The target is a phage tail terminator family protein from Paenibacillus.

Target sequence: MVVINDVKDSVVSTIATTFPTIEVYDERMEQGFNEPCFFVLMFPVAHTKQRDRRYIRSHSFDIHYFNNDNYTACHDMAEQLYSLMDLITMDGKLIRGEAMTHEIVDGVLHFNVRYDFHVLRERAPGDKMQNLYQEGRLK

Starting minibinder sequence: DSSPFEALLALAARFANRNLFLAFHFFIVAYRHQGISLKDVEEFEKLIYKGYRNYLKKNGGKPSKRTERAMRRFDRIVEKVRRRRRR

Structure prediction before any mutation:
Amino acid sequence: MVVINDVKDSVVSTIATTFPTIEVYDERMEQGFNEPCFFVLMFPVAHTKQRDRRYIRSHSFDIHYFNNDNYTACHDMAEQLYSLMDLITMDGKLIRGEAMTHEIVDGVLHFNVRYDFHVLRERAPGDKMQNLYQEGRLK
Amino acid sequence: DSSPFEALLALAARFANRNLFLAFHFFIVAYRHQGISLKDVEEFEKLIYKGYRNYLKKNGGKPSKRTERAMRRFDRIVEKVRRRRRR
């Protein structure tokens, strides 16, 4: 089961690993704000119920890139992000980015991407998942 | 609520006394996500201009050009919201 913070950490790690000289901030930021940098926002968008107990959990990311009002740098970064965020790794699995768009507003790049995860809801006692936990059988 | 709009407004408020540029930036982003009420504008104005006054008092200066530009965009949003409510 994927926890919400694991998704954000995967996105942040992907960006930080690819751009090791560019700081990546999120809402927990307490320090100074040094450009160029990224600010990563994550919003849970929807839990789309499938049949049975399956759900699709969607997370929307709004990645802001600041580079001192440099529009050319923002355009170049947008192209890199479309390529980078198209397919990312989380817990050894590849997750495809959906609905990618960008906009440059007042010299700041705004890049949007959504990641969808299939989630199996926990069942009442006696379900297959409950029996697996009781027996202690893990992969 | 935990909508993107409300999350962005909360983030803007969090930065009001910590980073003027980011406070204005996230307020403007919230506005772009959906329209904003006069009440939300007035509440943010109280927070941000108090932080701005304290900044000027402590530093004896004015905000960076980037922050000034964000402030001007904020002021234009305030005008739009107020015009809609007046008539």
């Amino acid at each position: 089961m994927v926890v919400i913070n694991d998704v954000k950490d995967s996105v942040v790690s992907t960006i930080a690993t690819t751009f090791p000289t560019i700081e990546v901030y999120d809402e927990r930021m307490e320090q100074g704000f040094n450009e160029p940098c990224f600010f990563v926002l994550m919003f849970p968008v929807a839990h789309t119920k499938q049949r049975d107990r399956r759900y699709i959990r969607s997370h929307s990311f709004d990645i802001h890139y600041f580079n001192n009002d440099n529009y050319t740098a923002c355009h170049d970064m947008a192209e890199q992000l479309y390529s980078l965020m198209d397919l990312i790794t989380m817990d050894g699995k590849l997750i495809r980015g959906e609905a990618m768009t960008h906009e440059i507003v007042d010299g700041v790049l705004h890049f949007n991407v959504r990641y969808d995860f299939h989630v199996l809801r926990e069942r009442a006692p006696g379900d297959k998942m409950q029996n697996l936990y009781q027996e202690g059988r893990l992969k | 609520d935990s909508s993107p709009f409300e999350a962005l407004l909360a983030l803007a408020a969090r930065f009001a006394n910590r980073n003027l540029f980011l406070a204005f930036h996230f307020f403007i982003v919230a506005y772009r996500h959906q329209g904003i009420s006069l009440k939300d504008v007035e509440e943010f104005e109280k927070l941000i201009y108090k932080g701005y006054r304290n900044y000027l008092k402590k530093n004896g200066g004015k905000p960076s050009k980037r922050t000034e530009r964000a402030m001007r965009r904020f002021d234009r949003i305030v005008e739009k919201v107020r015009r809609r409510r007046r008539r």

Every structure and every verdict on binding here is a computed prediction, not a measurement.

## Leu8→Met

Leu8, in the binder's first helix, rests against the target's Phe43. What happens if Leu8→Met makes it longer and more flexible?

The modelled interaction holds level, and the starting design remains the template, the best design so far on which each candidate is built. Met8 reaches target Leu41 as well as Phe43, but binder Phe26 loses Leu41, so the gain and loss may cancel.

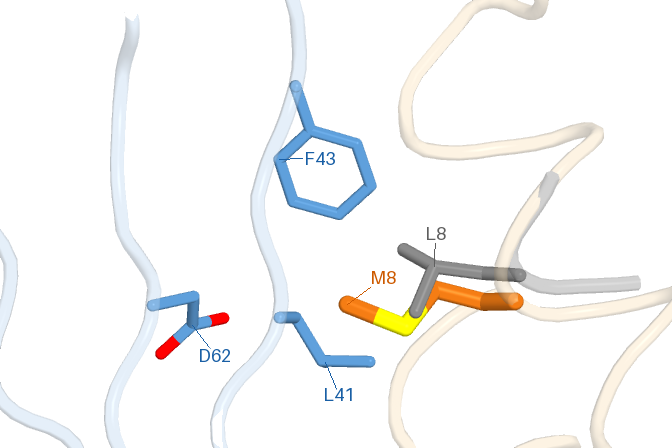
Leu8→Met, with the old side chain in gray, the new one in orange, and target Leu41, Phe43 and Asp62 in blue. These views use one predicted model apiece and draw its polar contacts as dashes; a bond that most other predictions lack is treated as absent in the text.

## Val29→Ser

In the binder's second helix, Val29 leans on target His64. How does the smaller, polar side chain of Val29→Ser fare?

It comes out ahead in the prediction, and this candidate becomes the template. Ser29 only grazes target His64 and His110. Nearby, target Leu41 trades binder Phe26 for Leu11, and binder Leu8 leaves target Phe43. A small hydroxyl group may suit the polar histidines better than a branched hydrocarbon does.

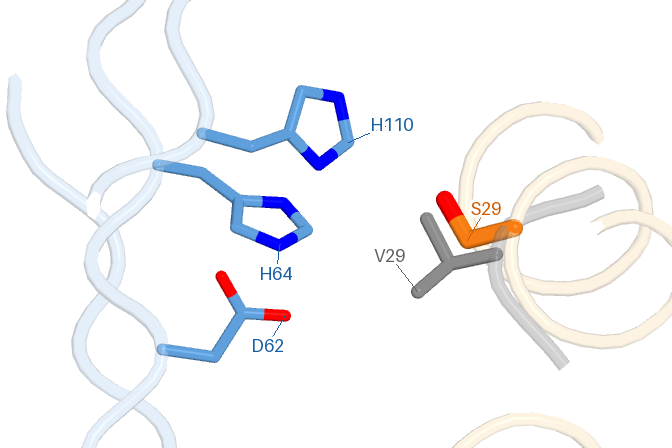
Val29→Ser beside target Asp62, His64 and His110.

## Phe21→His

Phe21, also in the second helix, lies against the target's Phe33 and Phe66. What does exchanging one ring for another, Phe21→His, do here?

The modelled interaction gets much weaker. His21 makes only glancing contact with target Glu35 and Phe66. Histidine is smaller and more polar than phenylalanine, and probably covers this oily, aromatic patch poorly.

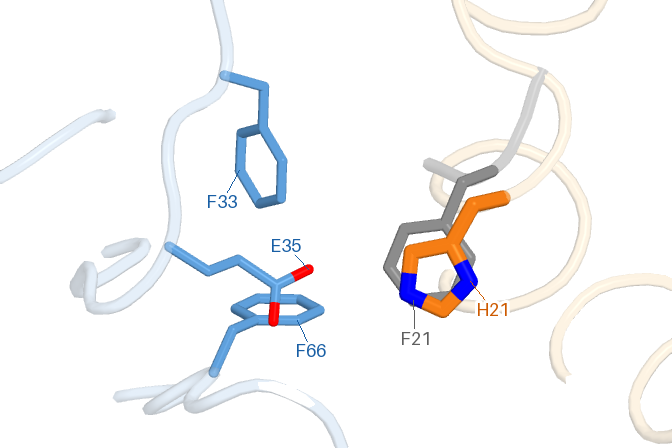
Phe21→His with target Phe33, Glu35 and Phe66.

## Arg69→Gln

The binder's Arg69, in the fourth helix, forms a salt bridge with the target's Asp69. Does removing its charge with Arg69→Gln matter?

The change is predicted to be tolerated, with no gain, so the template keeps arginine. Gln69 just brushes the aspartate, while binder Phe26 regains target Leu41. Surface salt bridges compete with water, and this one may contribute little, particularly as binder Arg66 pairs with the same aspartate.

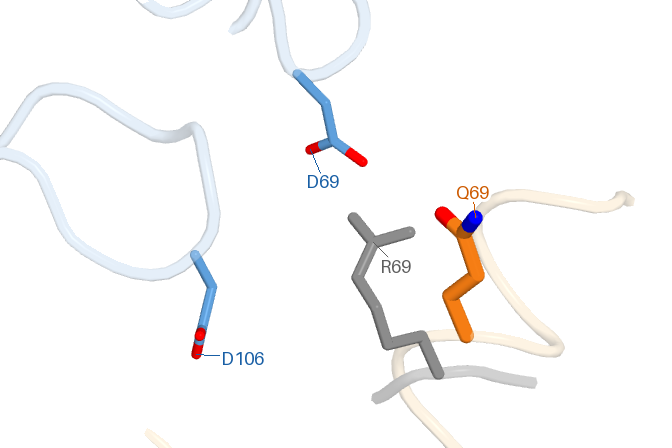
Binder Arg69→Gln near target Asp69 and Asp106.

## Leu20→Phe

Leu20 sits in the binder's second helix without any lasting contact with the target. Will Leu20→Phe make a difference?

This candidate underperforms in silico. Phe20 finds no steady partner either, and binder Arg18 even gains a hydrogen bond to the backbone of target Met29. The contacts do not explain the result, though a bulkier ring might disturb the binder's own packing.

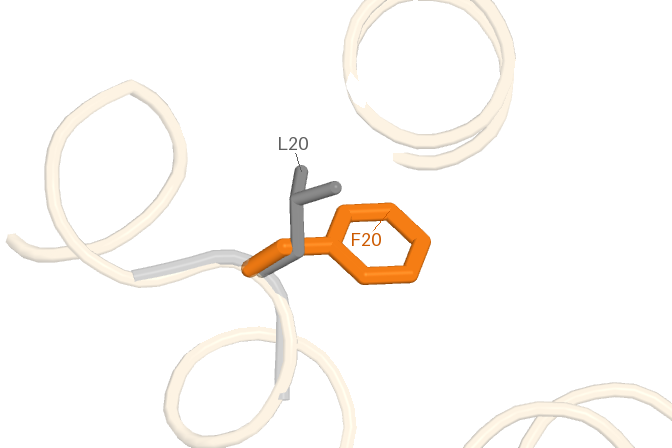
Leu20→Phe, with no target residue near enough to draw.

## Gln34→Phe

Gln34, in the loop after the binder's second helix, has no consistent partner on the target. What comes of Gln34→Phe?

The modelled interaction gets stronger, and Phe34 joins Ser29 in the template. The new ring settles against target Phe43, plausibly burying more nonpolar surface. Other contacts shift too: binder Pro4, Leu8 and Phe21 pick up target Pro44, Leu41 and Val108, respectively, while binder Ala7, Leu11 and Phe15 give up target Phe43, Leu41 and Phe39.

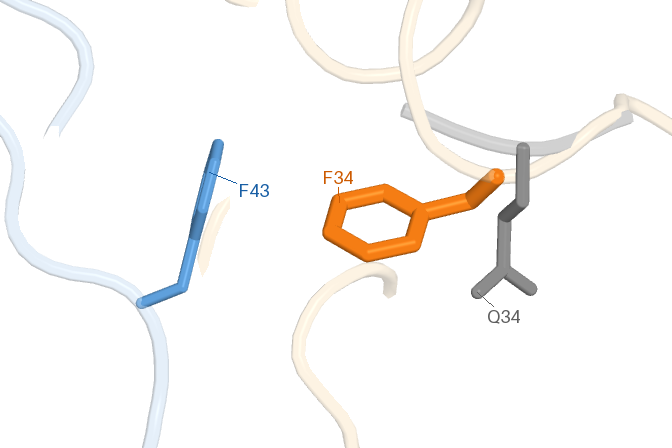
Gln34→Phe and target Phe43, with the old binder overlaid on the new pose.

## Ala70→Gly

In the binder's fourth helix, Ala70 is just within reach of target Asp106. What if Ala70→Gly takes its methyl group away?

By the model, this candidate is less likely to bind. Gly70 has no stable target contact, binder Leu22 loses target Phe39, and binder Arg32 loses target His110. Alanine is compact and favors a helix, whereas glycine loosens the backbone, so the cost may lie in the local structure.

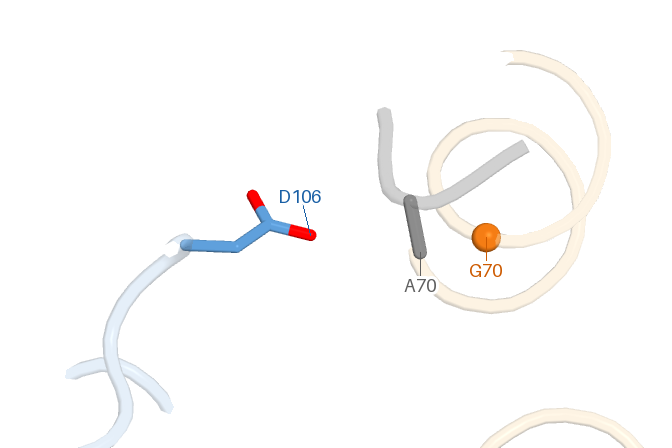
Ala70→Gly next to target Asp106.

## Leu22→Phe/Arg73→Leu

The binder's Leu22, in the second helix, nestles among target Phe33, Phe39 and Phe66. Its Arg73, in the fourth, lies along target Val105 and Asp106, forming a salt bridge with the latter. How does Leu22→Phe/Arg73→Leu compare with the template?

The two finish about even in the prediction, and neither change is kept. Phe22 meets the same aromatic partners, while Leu73 touches Asp106 without the charge pairing. Both positions may be permissive, or one change may offset the other.

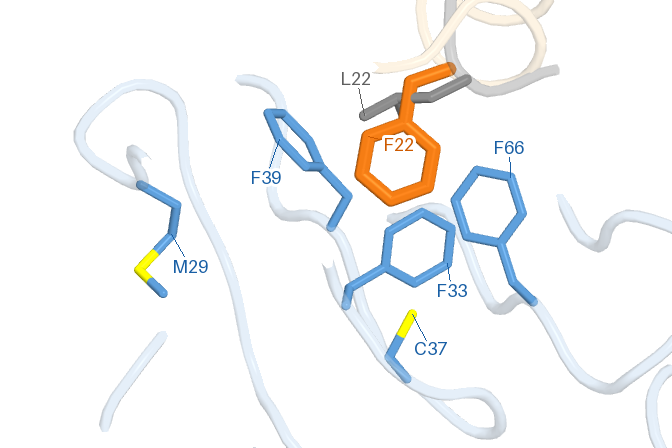
Leu22→Phe among target Met29, Phe33, Cys37, Phe39 and Phe66.

## Ala70→Lys

Return to binder Ala70 and its faint contact with the target's negatively charged Asp106. What would you expect from Ala70→Lys?

It comes out behind in the prediction. Lys70 does form a salt bridge with Asp106, but the hydrophobic contacts rearrange: binder Leu11 and Phe15 gain partners, while Leu8, Phe21 and Leu22 lose target Leu41, Val108 and Phe39, respectively. Since glycine also falls short, this position seems to prefer a residue that is both small and comfortable in a helix.

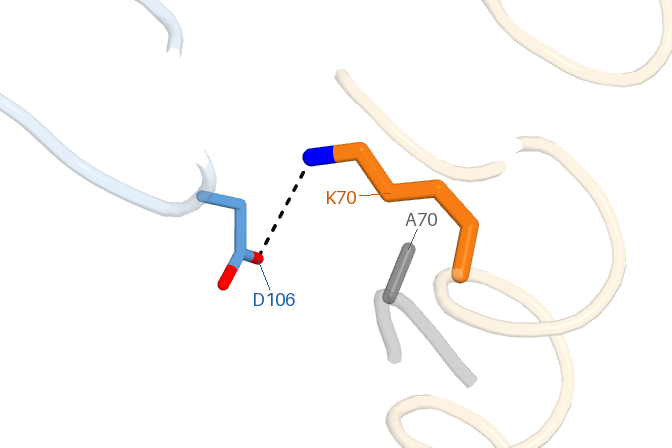
Ala70→Lys next to target Asp106.

## Arg32→Lys

From the binder's second helix, Arg32 forms salt bridges with target Asp62 and Glu103, touches His110 and donates a hydrogen bond to Asn112. Where does Arg32→Lys leave the design?

It performs much like the template in silico, so arginine stays. Lys32 retains only the bridge to Glu103. That suggests a positive charge near this glutamate matters more than the rest of arginine's network.

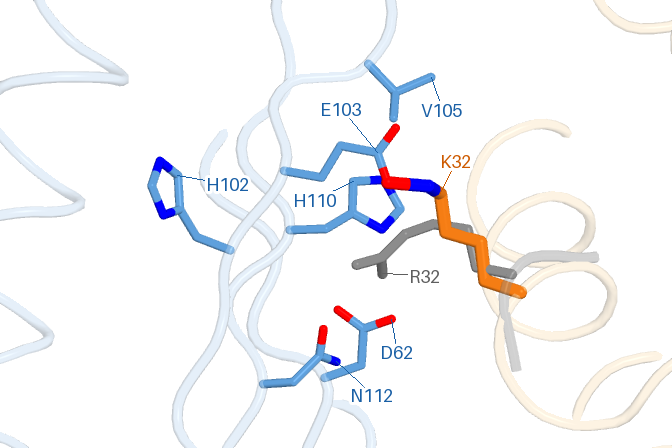
Arg32→Lys with target Asp62, His102, Glu103, Val105, His110 and Asn112.

## Phe26→Val

Phe26, midway along the binder's second helix, covers Phe39, Leu41 and His64 on the target's strands. What follows when Phe26→Val shrinks it?

The modelled interaction is essentially unchanged, and the template stands. Val26 only skims those residues, but binder Phe15 now reaches target Phe39, and binder Ser29 meets target Phe43 and Asp62. Neighbors appear able to make up for the missing ring.

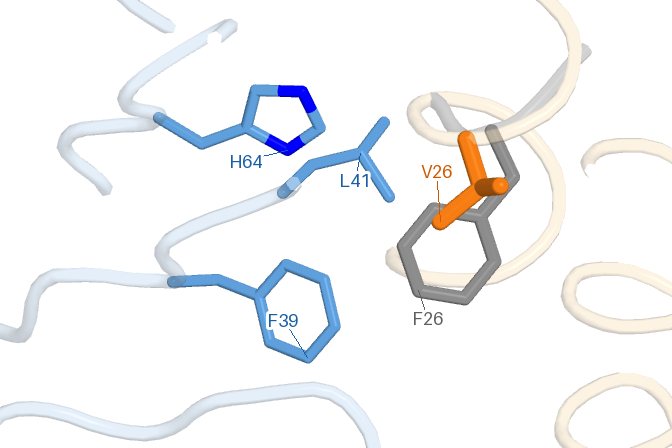
Phe26→Val facing target Phe39, Leu41 and His64.

## Arg66→Asn

Arg66, in the binder's fourth helix, pairs its charge with Glu35 and Asp69 in the target's loops. How does the model respond to Arg66→Asn?

The change is predicted to be severely damaging. Asn66 still touches target Asp69, but it is short and neutral, and the salt bridges vanish. Unlike binder Arg69, Arg66 links separate acidic loops, which may be why its charge is harder to spare.

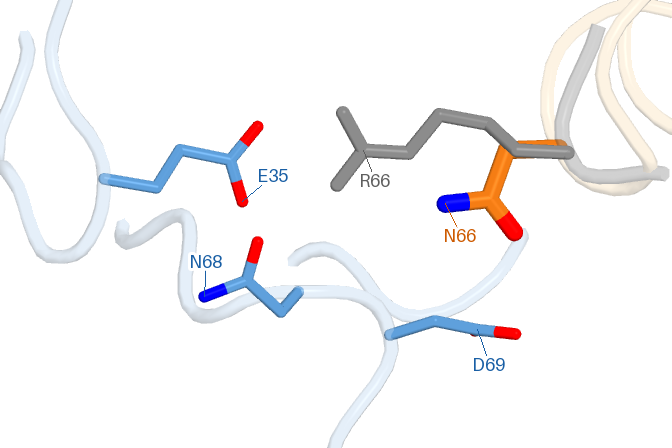
Arg66→Asn with target Glu35, Asn68 and Asp69.

## Phe34→Met/Arg73→Lys

Binder Phe34 sits against target Phe43, while binder Arg73 contacts target Val105 and bridges to Asp106. Phe34→Met/Arg73→Lys keeps the first hydrophobic and the second positive. What is the result?

The candidate is far less likely to bind, by the model. Lys73 preserves the salt bridge but leaves Val105, and Met34 has no steady hold on the target. Binder Pro4, Phe21 and His25 also shed contacts. Losing the loop's ring is a plausible cause, but neither change is tested alone.

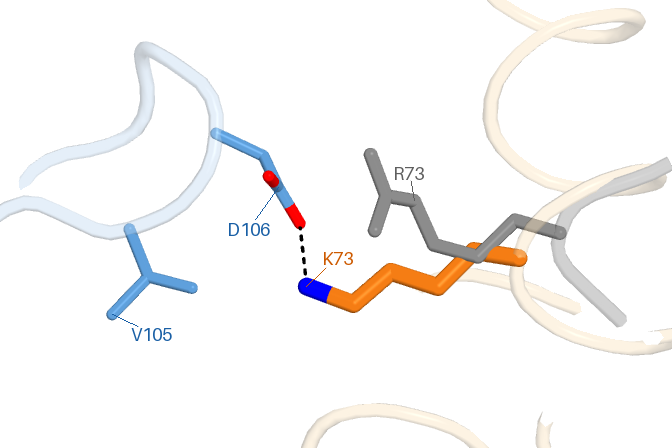
Arg73→Lys near target Val105 and Asp106, with the old binder overlaid on the new pose.

## Arg14→Pro

In the binder's first helix, Arg14 donates a hydrogen bond to the backbone of target Glu27. What does Arg14→Pro do?

The prediction scarcely moves, and the change is not adopted. Pro14 makes no lasting target contact, so the hydrogen bond looks dispensable. Proline usually disrupts a helix, and the contacts leave its tolerance here unexplained.

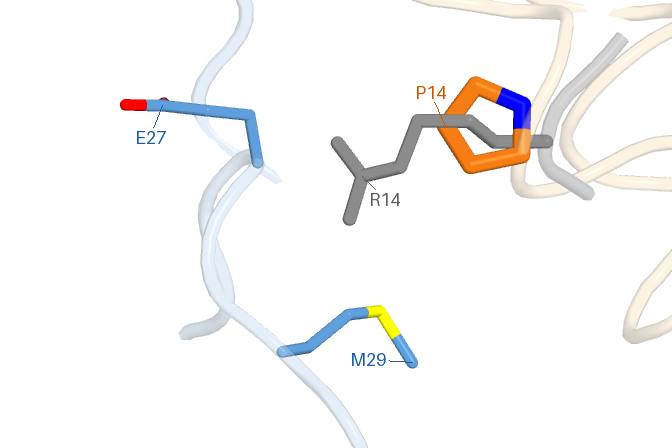
Arg14→Pro near target Glu27 and Met29.

## His25→Arg

His25, in the binder's second helix, fits among target Phe66, Val105, Val108 and His110, with a hydrogen bond to the last. How does the longer, charged side chain of His25→Arg fare?

It underperforms badly in silico. The model cannot place this binder reliably, so there are no new contacts to interpret. A compact ring capable of hydrogen bonding probably suits this largely nonpolar site, where arginine's length and charge would be hard to accommodate.

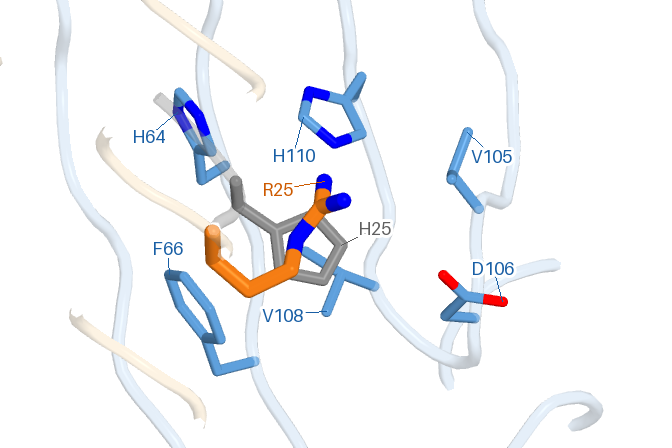
His25→Arg with target His64, Phe66, Val105, Asp106, Val108 and His110.

## Arg73→Val

The template's Arg73 still touches target Val105 and pairs with Asp106. What happens when it changes on its own, as Arg73→Val?

The model rates binding about equally likely, and the template is retained. Val73 hardly reaches Asp106, but binder Phe24 moves against that aspartate and binder Arg69 forms a salt bridge to it. These substitutes may cover the loss.

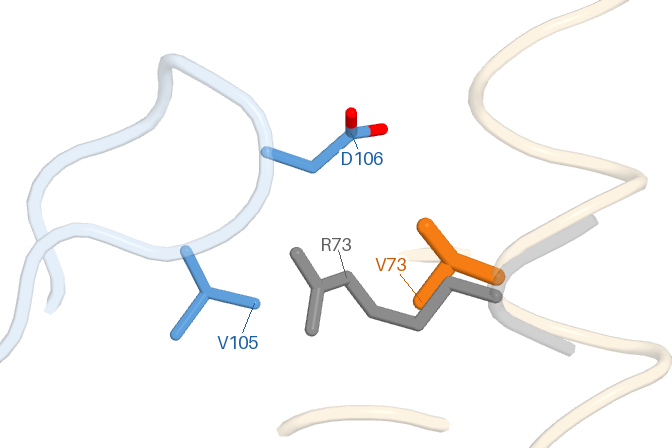
Arg73→Val beside target Val105 and Asp106.

## Arg32→Glu

Consider binder Arg32 again, bridging to target Asp62 and Glu103 and contacting His110 and Asn112. What does reversing its charge with Arg32→Glu bring?

This candidate falls far behind in the prediction. Glu32 holds no steady target contact, and binder Pro4, Phe21 and His25 lose target Pro44, Val108 and Val105, respectively. With lysine tolerated here, the likely explanation is that attraction to the acidic patch has turned into repulsion.

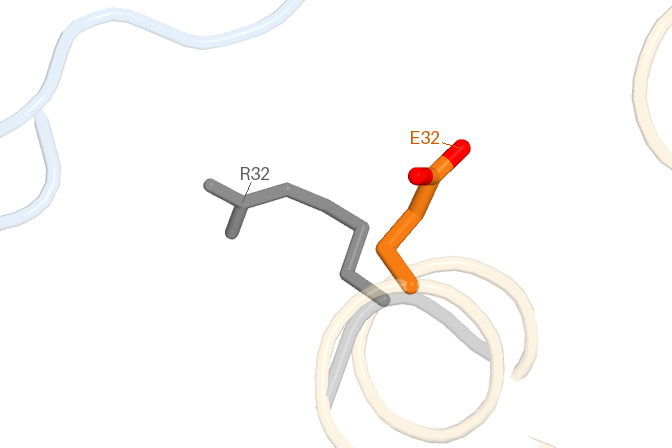
Arg32→Glu, with the old binder overlaid on the new pose and no target residue near enough to draw.

## Glu6→Gln/Phe26→Leu

Glu6, in the binder's first helix, has no regular target partner, while binder Phe26 lies over target Phe39, Leu41 and His64. How does Glu6→Gln/Phe26→Leu turn out?

The pair is predicted to be advantageous, and both changes enter the template. Gln6 stays clear of the target, and Leu26 keeps Phe39 and Leu41 while releasing His64. Binder Leu8 gains target Pro44, and binder Phe15 gains target Glu27 and Phe39. Leucine may let the first helix settle closer, or removing a negative charge may help against an acidic target; this candidate cannot separate the two.

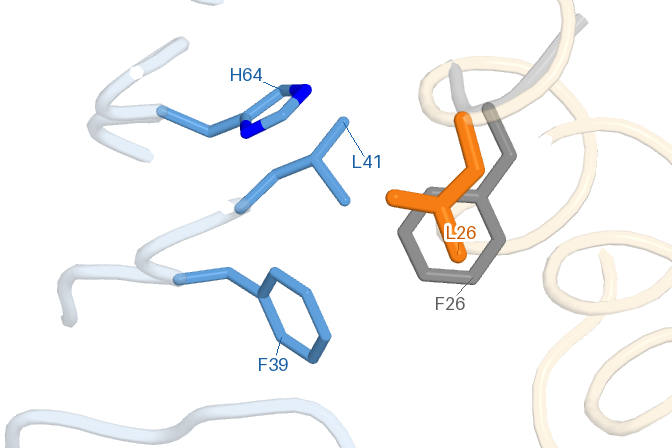
Phe26→Leu facing target Phe39, Leu41 and His64.

## The resulting design

That last candidate is the best overall. It carries Glu6→Gln/Phe26→Leu/Val29→Ser/Gln34→Phe, far outperforms the starting design in silico, and has a confidently predicted interface.

Final sequence: DSSPFQALLALAARFANRNLFLAFHLFISAYRHFGISLKDVEEFEKLIYKGYRNYLKKNGGKPSKRTERAMRRFDRIVEKVRRRRRR

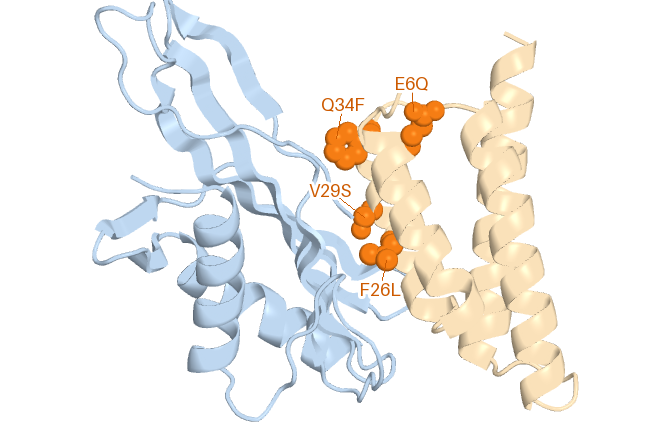
The final complex, with the target in pale blue, the binder in pale orange, and side chains that differ from the start as orange spheres.

So what does this target want from a binder? The predictions favor a hydrophobic center, with binder Phe15, Phe21, Leu22 and Leu26 covering the target's Met29, Phe33, Phe39, Leu41 and Phe66. Position 21 prefers phenylalanine to a polar ring, whereas position 26 accepts nonpolar side chains of several sizes. Alongside, binder Leu8 and the aromatic Phe34 cover target Phe43.

Where the surface turns polar, the model favors binder His25 against target His110 and a small Ser29, which in the final design hydrogen bonds to target Asp62 and His64. It also favors positive charges at binder position 32, facing target Glu103, and at position 66, between target Glu35 and Asp69. The binder's arginines at 14, 69 and 73 each appear replaceable.

The predictions argue against arginine at binder position 25, an acid at 32, a short neutral residue at 66, and methionine at 34 combined with lysine at 73. They also favor keeping Leu20 and Ala70, even though those residues have little or no contact with the target.